Side-chain replacements in a minibinder against a bacterial methylated-DNA-[protein]-cysteine S-methyltransferase domain

The target is a bacterial methylated-DNA-[protein]-cysteine S-methyltransferase DNA binding domain-containing protein.

Target sequence: MTLSWRPKLINWLMTLKDRVYKLTSRIPKGKVTTYGAIAKKLGVGSARPIGNILHVNPYAPKVPCHRVVSSTGRLAKNFGAPGKIATHAKLLRAEGVTVTNNRVSLKKYLWTP

Starting minibinder sequence: EKFTREEVLEFFRLFFSGNEAEADRILERAESLGASADEFLRVVKESGVDPDIYALLKKALNQ

The predicted pose of the binder on its target:
């Protein structure tokens, strides 16, 4: 087995993407979690890579990335595409989540993996 | 040279937009020219990539 750095990096990043998508799929309808909570569960030291992976999610809505918000409950400014925060809000509202000023109550809606 | 800043930025654009096969071809070309993981990481750092992304790649390559 070759220990080349290229396949190692690609496989590690693909595995991370798969784990993020699988964890996101566990978020119940009508609940949210945060990028930081996902990062913590997966042992990633920062929420930003999680946000990047979810931003390019090709499996929406099967992988419900709309159920992931910031640590303060704010929706994604560029959900799926630039300026699409209204789409993020629409998807959450369709699940019975109250969205006010592009924010959801983590006190009411937070689910942790 | 074996990696350029432009190639590193294009790798990330392709990988995080779901074009993993195309992203891998950039790395494959550089590897065929003898590029090491350390050279890749150096160019990433020098390219102005988000430090959190750099740290992730460093972790991936040190495992």

All structures and effects on binding described here come from computation rather than experiment.

The first variant combines binder replacements Phe3→Tyr, Phe11→Leu and Phe40→Glu, and predicted affinity falls sharply. No reliable complex is modelled. Originally, Phe3 rests on target Trp5, Phe11 in helix 1 on target Ile10 and Leu13, and Phe40 in helix 3 on target Trp5 and Leu9. A carboxylate probably suits this nonpolar patch badly, although the effects cannot be separated. The starting sequence remains the working design.

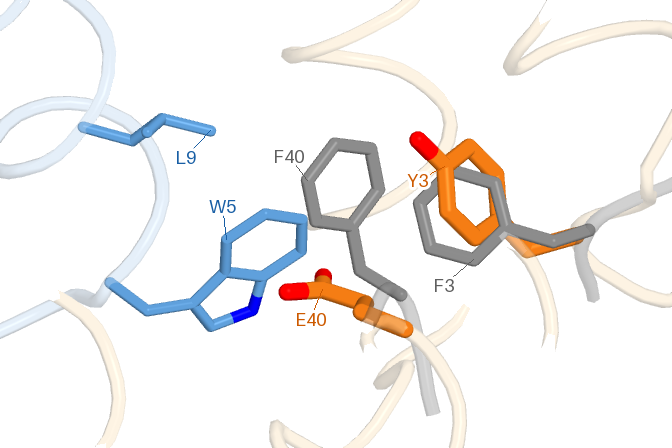
Phe40→Glu and Phe3→Tyr, overlaid on the earlier pose near target Trp5 and Leu9, with old side chains gray, new ones orange and target residues blue. Throughout, dashed lines are the polar contacts of just the one model drawn; the text counts only contacts that most of the models share.

Binder Phe11→Arg, Leu56→Val and Gln63→Asn are together predicted to be strongly deleterious, and again the pose is uncertain. Arginine brings charge to the ring's place beside target Ile10 and Leu13, while valine shortens a helix 4 side chain that lies against target Trp12 and Pro49. Either could weaken hydrophobic packing. Gln63 had a backbone hydrogen bond with target Lys8, whose fate is unknown.

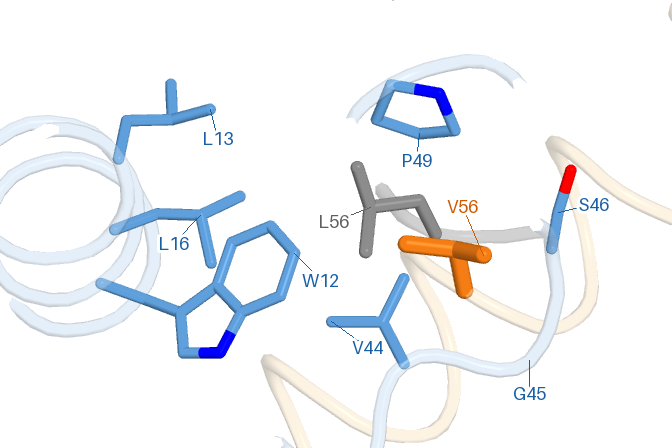
Leu56→Val, with target residues including Trp12, Leu13 and Pro49.

With Glu20→Arg and Asp50→Glu, the design is a poorer predicted binder. Binder Glu20 in helix 2 had paired with target Lys17, and loop residue Asp50 with target Arg48. Both salt bridges disappear: Arg20 only grazes target Ile10 and Met14, and Glu50 lies against target Ser46 instead. The lost charge pairs are a likely cause, though packing also shifts elsewhere.

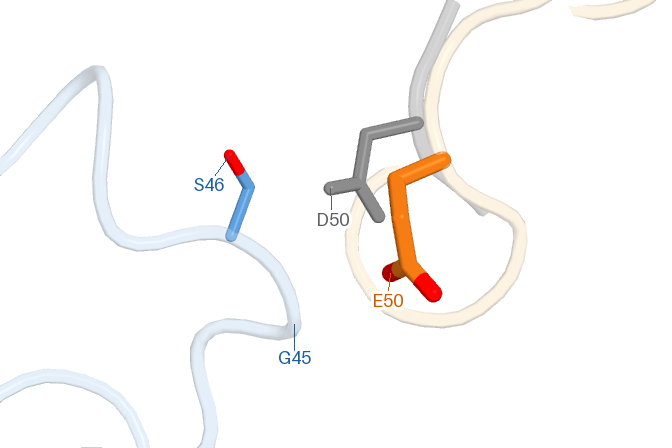
Asp50→Glu near target Gly45 and Ser46, with the old binder overlaid on the new pose.

Predicted affinity falls with Asp24→Tyr, Leu27→Gln and Glu31→Val, all in binder helix 2. Asp24 and Glu31 give up their salt bridges to target Arg6, although Tyr24 and Gln27 make hydrogen bonds with it. Position 27 also stops packing against target Trp5, Arg6 and Ile10. The new polar contacts apparently do not make up for the lost charge pairing and nonpolar cover.

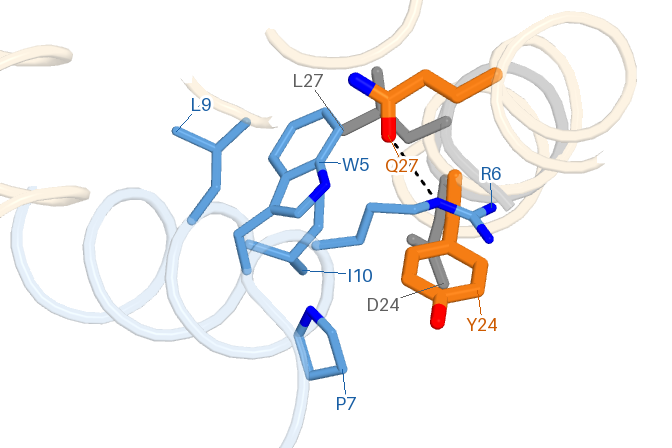
Leu27→Gln and Asp24→Tyr, with target residues including Trp5, Arg6 and Ile10.

Binder Gly18→Trp, Asp52→Asn and Ala60→Phe are predicted to destabilize the complex severely, leaving no dependable pose. Loop residue Gly18 had only brushed target Lys17, while in helix 4 Asp52 hydrogen-bonded to target Ser46 and Ala60 touched target Trp12. The large rings may crowd the interface, or the loop may need glycine's flexibility, but neither explanation is tested separately.

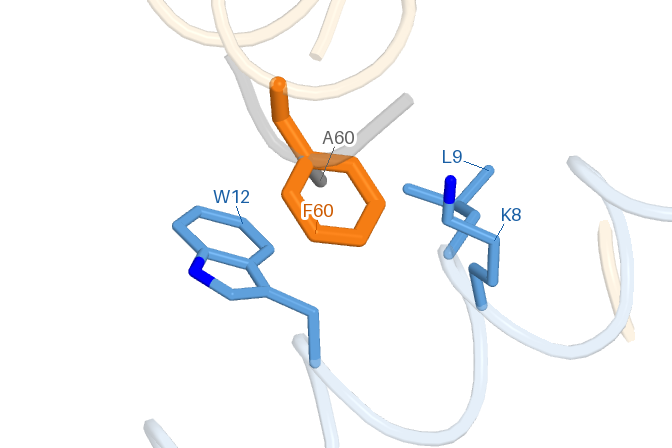
Ala60→Phe beside target Lys8, Leu9 and Trp12.

Pairing Phe11→Leu with Leu56→Phe in the binder is predicted to be harmful, and the new contacts cannot be placed with confidence. Both positions stay hydrophobic, but the side chain facing target Ile10 and Leu13 shrinks while the one facing target Trp12 and Pro49 grows. This suggests that shape matters here as well as hydrophobicity.

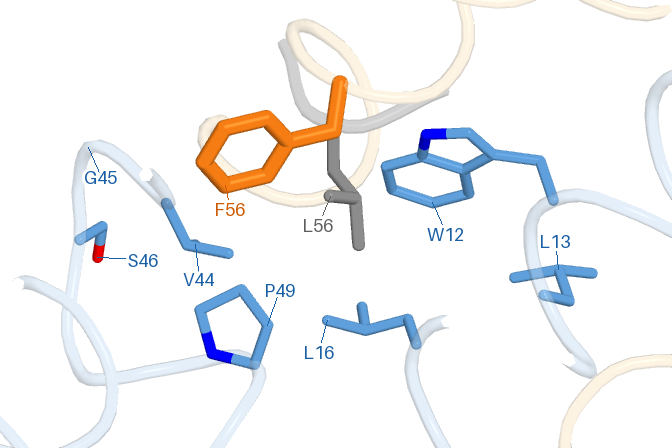
Leu56→Phe, with target residues including Trp12, Leu13 and Pro49.

Binder Glu20→Ser with Ala60→Ile is predicted to be neutral. Ser20 loses the salt bridge to target Lys17 and scarcely reaches target Met14. Ile60 keeps alanine's contact with target Trp12 and adds packing against target Leu9 and a backbone hydrogen bond with target Lys8. A loss and a gain may be cancelling. The working design is still the starting sequence.

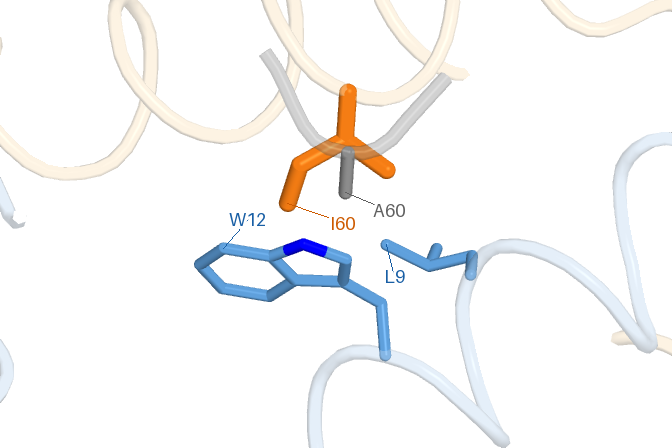
Ala60→Ile beside target Leu9 and Trp12.

When Ala60→Ile is combined with Val8→Ala, predicted affinity rises. Binder Ile60 makes the same contacts with target Lys8, Leu9 and Trp12, and this time Glu20 is retained. Position 8 in helix 1 has no lasting target contact in either form. Fuller hydrophobic packing at position 60 is a plausible explanation, although Ala8 may contribute indirectly, and binder Phe3 and Leu61 lose contact with target Trp5 and Leu9, respectively. Both replacements enter the working design.

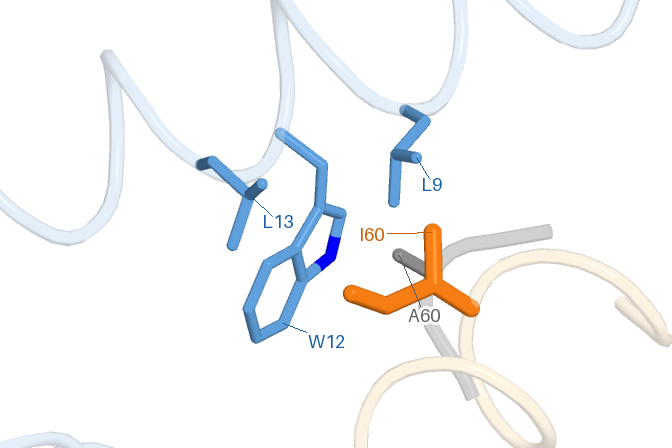
Ala60→Ile beside target Leu9, Trp12 and Leu13.

Leu27→Asp with Leu56→Met gives a far poorer predicted binder with no trustworthy pose. Binder Leu27 had packed against target Trp5 and Arg6. Although aspartate could in principle pair with the arginine, it is short and costly to bury beside tryptophan. Methionine may also fit target Trp12 and Pro49 less well than leucine does.

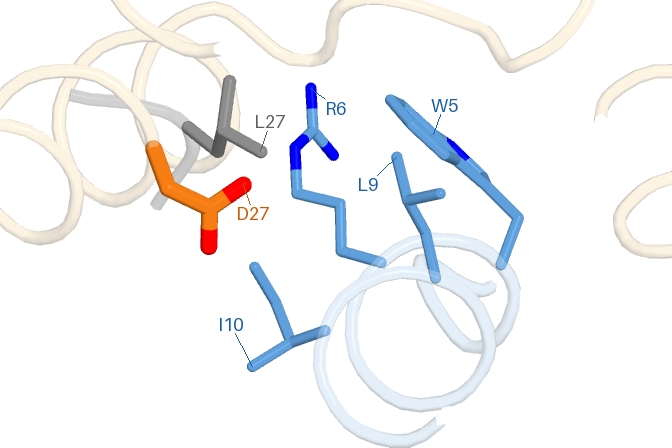
Leu27→Asp beside target Trp5, Arg6, Leu9 and Ile10.

Binder Ile26→Val, Glu31→Ala and Leu57→Val are together predicted to be beneficial. Ala31 gives up glutamate's hydrogen bond to target Ser4 and salt bridge to target Arg6, so these contacts are dispensable in this combination. Val57 in helix 4 meets target Leu9 where leucine met Leu13, and position 26 stays out of steady contact. Binder Phe15, Leu27 and Ala30 gain packing against target Ile10, Leu9 and Trp5, respectively, suggesting that smaller side chains let the surfaces settle closer. All three replacements are carried forward.

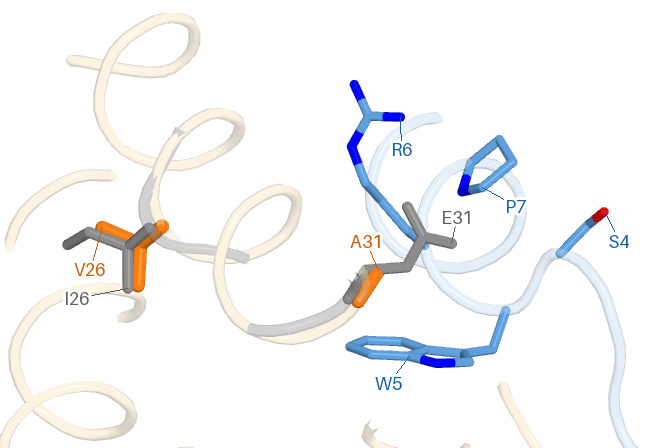
Glu31→Ala and Ile26→Val near target Ser4, Trp5, Arg6 and Pro7.

Predicted affinity drops with binder Ser17→Glu, Glu28→Lys and Ile60→Phe. Position 17 barely reaches target Val56 before or after. Lys28 puts a positive charge close to target Arg6, which probably repels it. Phe60 still touches target Lys8, Leu9 and Trp12, but lacks isoleucine's contact with target Leu13 and its backbone hydrogen bond with Lys8. Binder Lys59 also loses a hydrogen bond to the target Gly43 backbone, so both charge and fit may be involved.

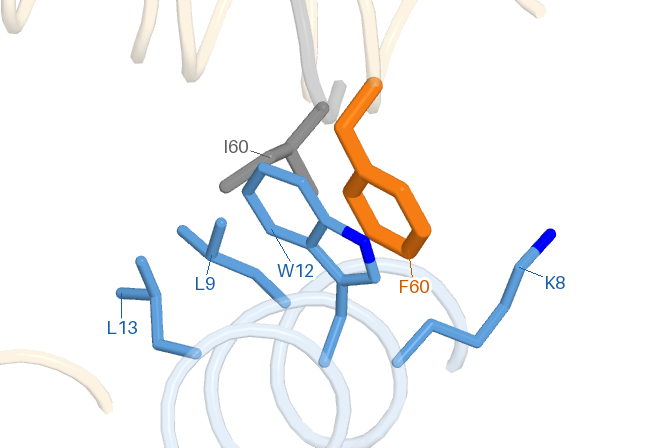
Ile60→Phe beside target Lys8, Leu9, Trp12 and Leu13.

Binder Glu20→Ser with Val43→Ala is predicted to destabilize the complex. Ser20 touches target Met14 and hydrogen-bonds to target Lys17, but the salt bridge is gone. Position 43 in helix 3 has no stable target contact, yet binder Leu27, Ala30 and Ile53 lose packing against target Leu9, Trp5 and Pro49, respectively. The result fits a preference for an acid opposite Lys17, without isolating it.

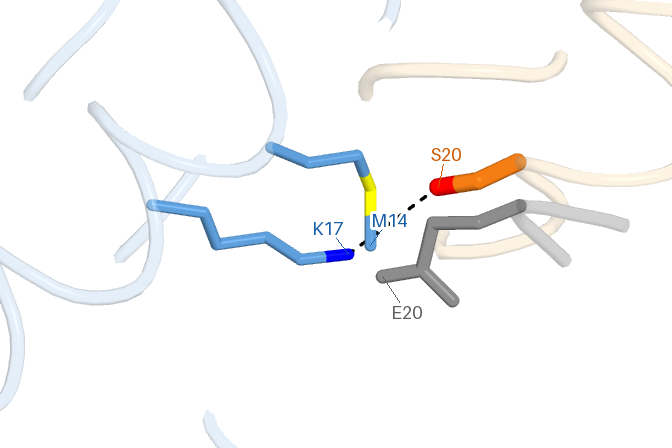
Glu20→Ser beside target Met14 and Lys17.

Ile53→Asp and Val57→Phe, both in binder helix 4, are predicted to be deleterious. Ile53 had packed against the nonpolar ring of target Pro49, which aspartate hardly touches. Phe57 keeps the contact with target Leu9, but the packing recently gained by binder Phe15, Leu27 and Ala30 disappears. The bulkier residue may hold the surfaces apart, adding to the loss at Pro49.

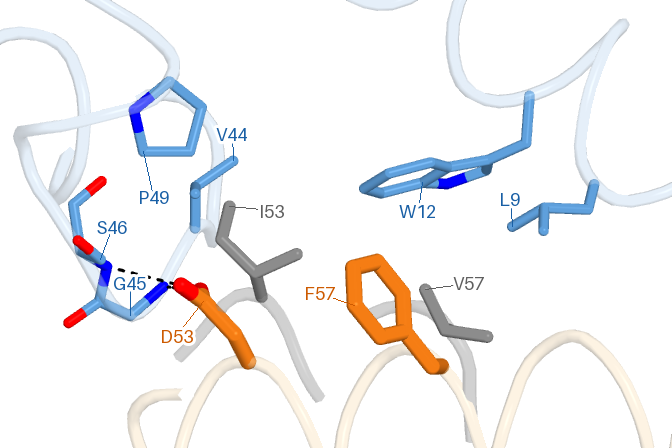
Ile53→Asp and Val57→Phe near target Leu9, Trp12 and Pro49, with the old binder overlaid on the new pose.

Predicted affinity falls steeply with binder Phe16→Met and Leu27→Lys, and no convincing pose emerges. Phe16 in helix 1 had covered target Asn52 and Ile53, which a flexible methionine may do less well. Lysine brings a charge to the site against target Trp5, Arg6 and Leu9. Glutamine, aspartate and lysine at position 27 all accompany predicted losses, suggesting a need for a nonpolar residue, though none is tried alone.

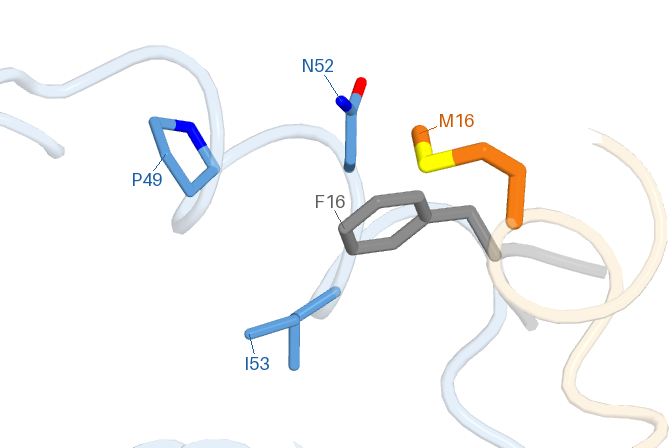
Phe16→Met, overlaid on the earlier pose near target Pro49, Asn52 and Ile53.

Phe12→Ala with Val43→Ala yields a better predicted binder. Neither binder position, in helices 1 and 3, contacts the target steadily before or after. Binder Leu56 gains packing against target Leu13, while Phe11 loses target Ile10 and Leu13 and lies against Leu9. These contacts do not clearly explain the gain, which may reflect repacking within the binder. Since Val43→Ala also appears in a poorer variant, its effect may depend on its partner. Both replacements join the working design.

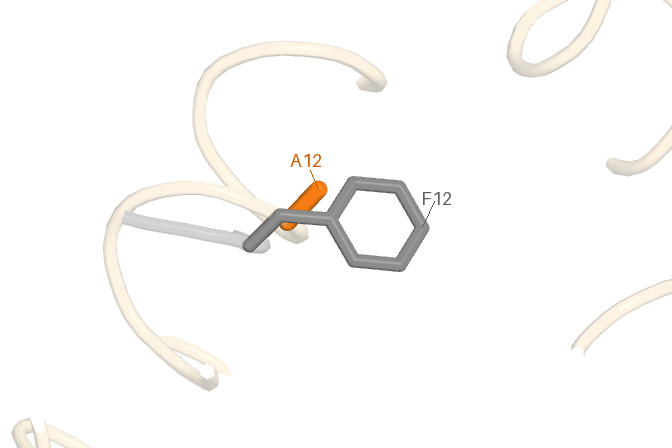
Phe12→Ala, with no target residue close enough to be drawn.

Binder Phe11→Tyr with Leu56→Val is predicted to be very harmful, and the pose becomes unreliable. Tyrosine adds a hydroxyl to the ring that lay against target Leu9, where it may lack a hydrogen-bonding partner. Valine has less reach than the leucine that spanned target Trp12, Leu13 and Pro49. As in earlier variants, changes at these positions accompany a predicted loss, but their shares are unresolved.

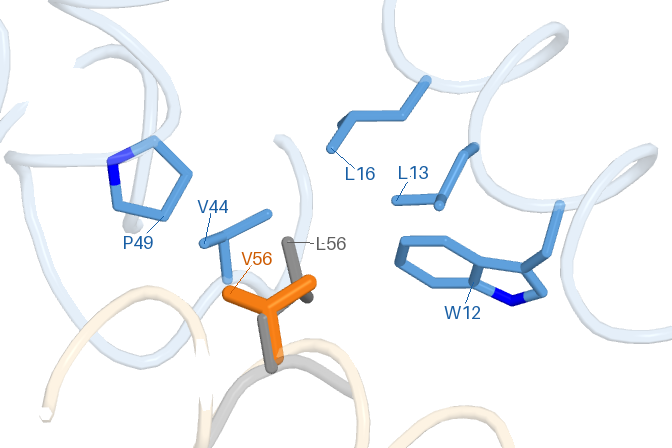
Leu56→Val, overlaid on the earlier pose near target residues including Trp12, Leu13 and Pro49.

Glu20→Met and Ala31→Arg in binder helix 2 are predicted to destabilize the complex greatly, with no well-defined pose. Methionine could preserve packing against target Met14, but cannot form glutamate's salt bridge to target Lys17. Arginine replaces a small residue that just touched target Trp5 and may bring positive charge near target Arg6. Both changes plausibly worsen the match to these basic residues.

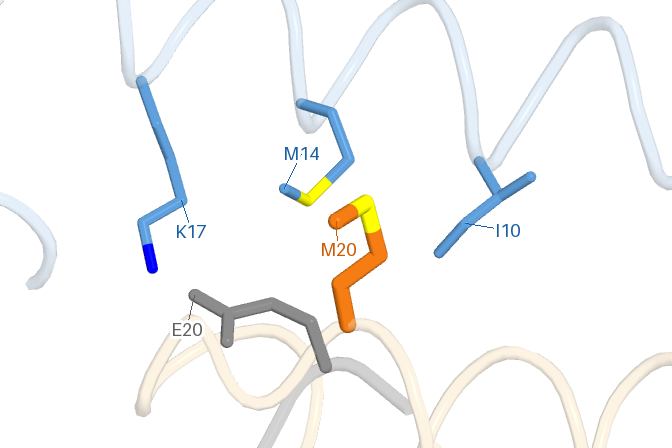
Glu20→Met, overlaid on the earlier pose near target Ile10, Met14 and Lys17.

The best design overall carries Val8→Ala, Phe12→Ala, Ile26→Val, Glu31→Ala, Val43→Ala, Leu57→Val and Ala60→Ile. Its predicted affinity is far above that of the starting sequence, and its interface is modelled with confidence.

Final sequence: EKFTREEALEFARLFFSGNEAEADRVLERAASLGASADEFLRAVKESGVDPDIYALVKKILNQ

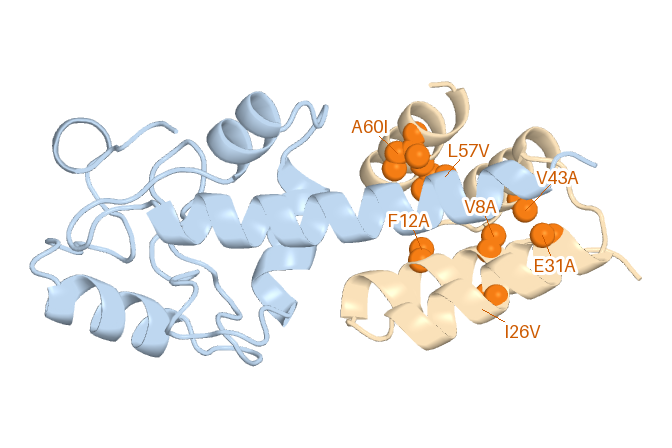
The whole final complex, with the target pale blue, the binder pale orange and side chains that differ from the start as orange spheres.

The predictions favor close hydrophobic cover of the target's Trp5, Leu9, Ile10, Trp12 and Leu13. Binder Phe11, Phe15, Leu27 and Phe40 supply much of it, together with the aliphatic Leu56, Val57 and Ile60 of helix 4. Binder Phe16 covers target Asn52 and Ile53, while binder Ile53 and Leu56 cover target Pro49. Around this surface, the favored design keeps acids opposite basic target residues: Glu20 at Lys17, Asp24 and Glu28 at Arg6, and Asp50 at Arg48. Small residues are favored at binder position 31 and at several positions outside the contact surface.

The predictions argue against polar or charged side chains at binder positions 11, 27, 40 and 53, aromatic rings at 56, 57 and 60, any of the tested substitutes for Phe11 or Leu56, and positive charge near target Arg6 or Lys17. Because every variant combines replacements, each of these preferences is an inference from combined effects.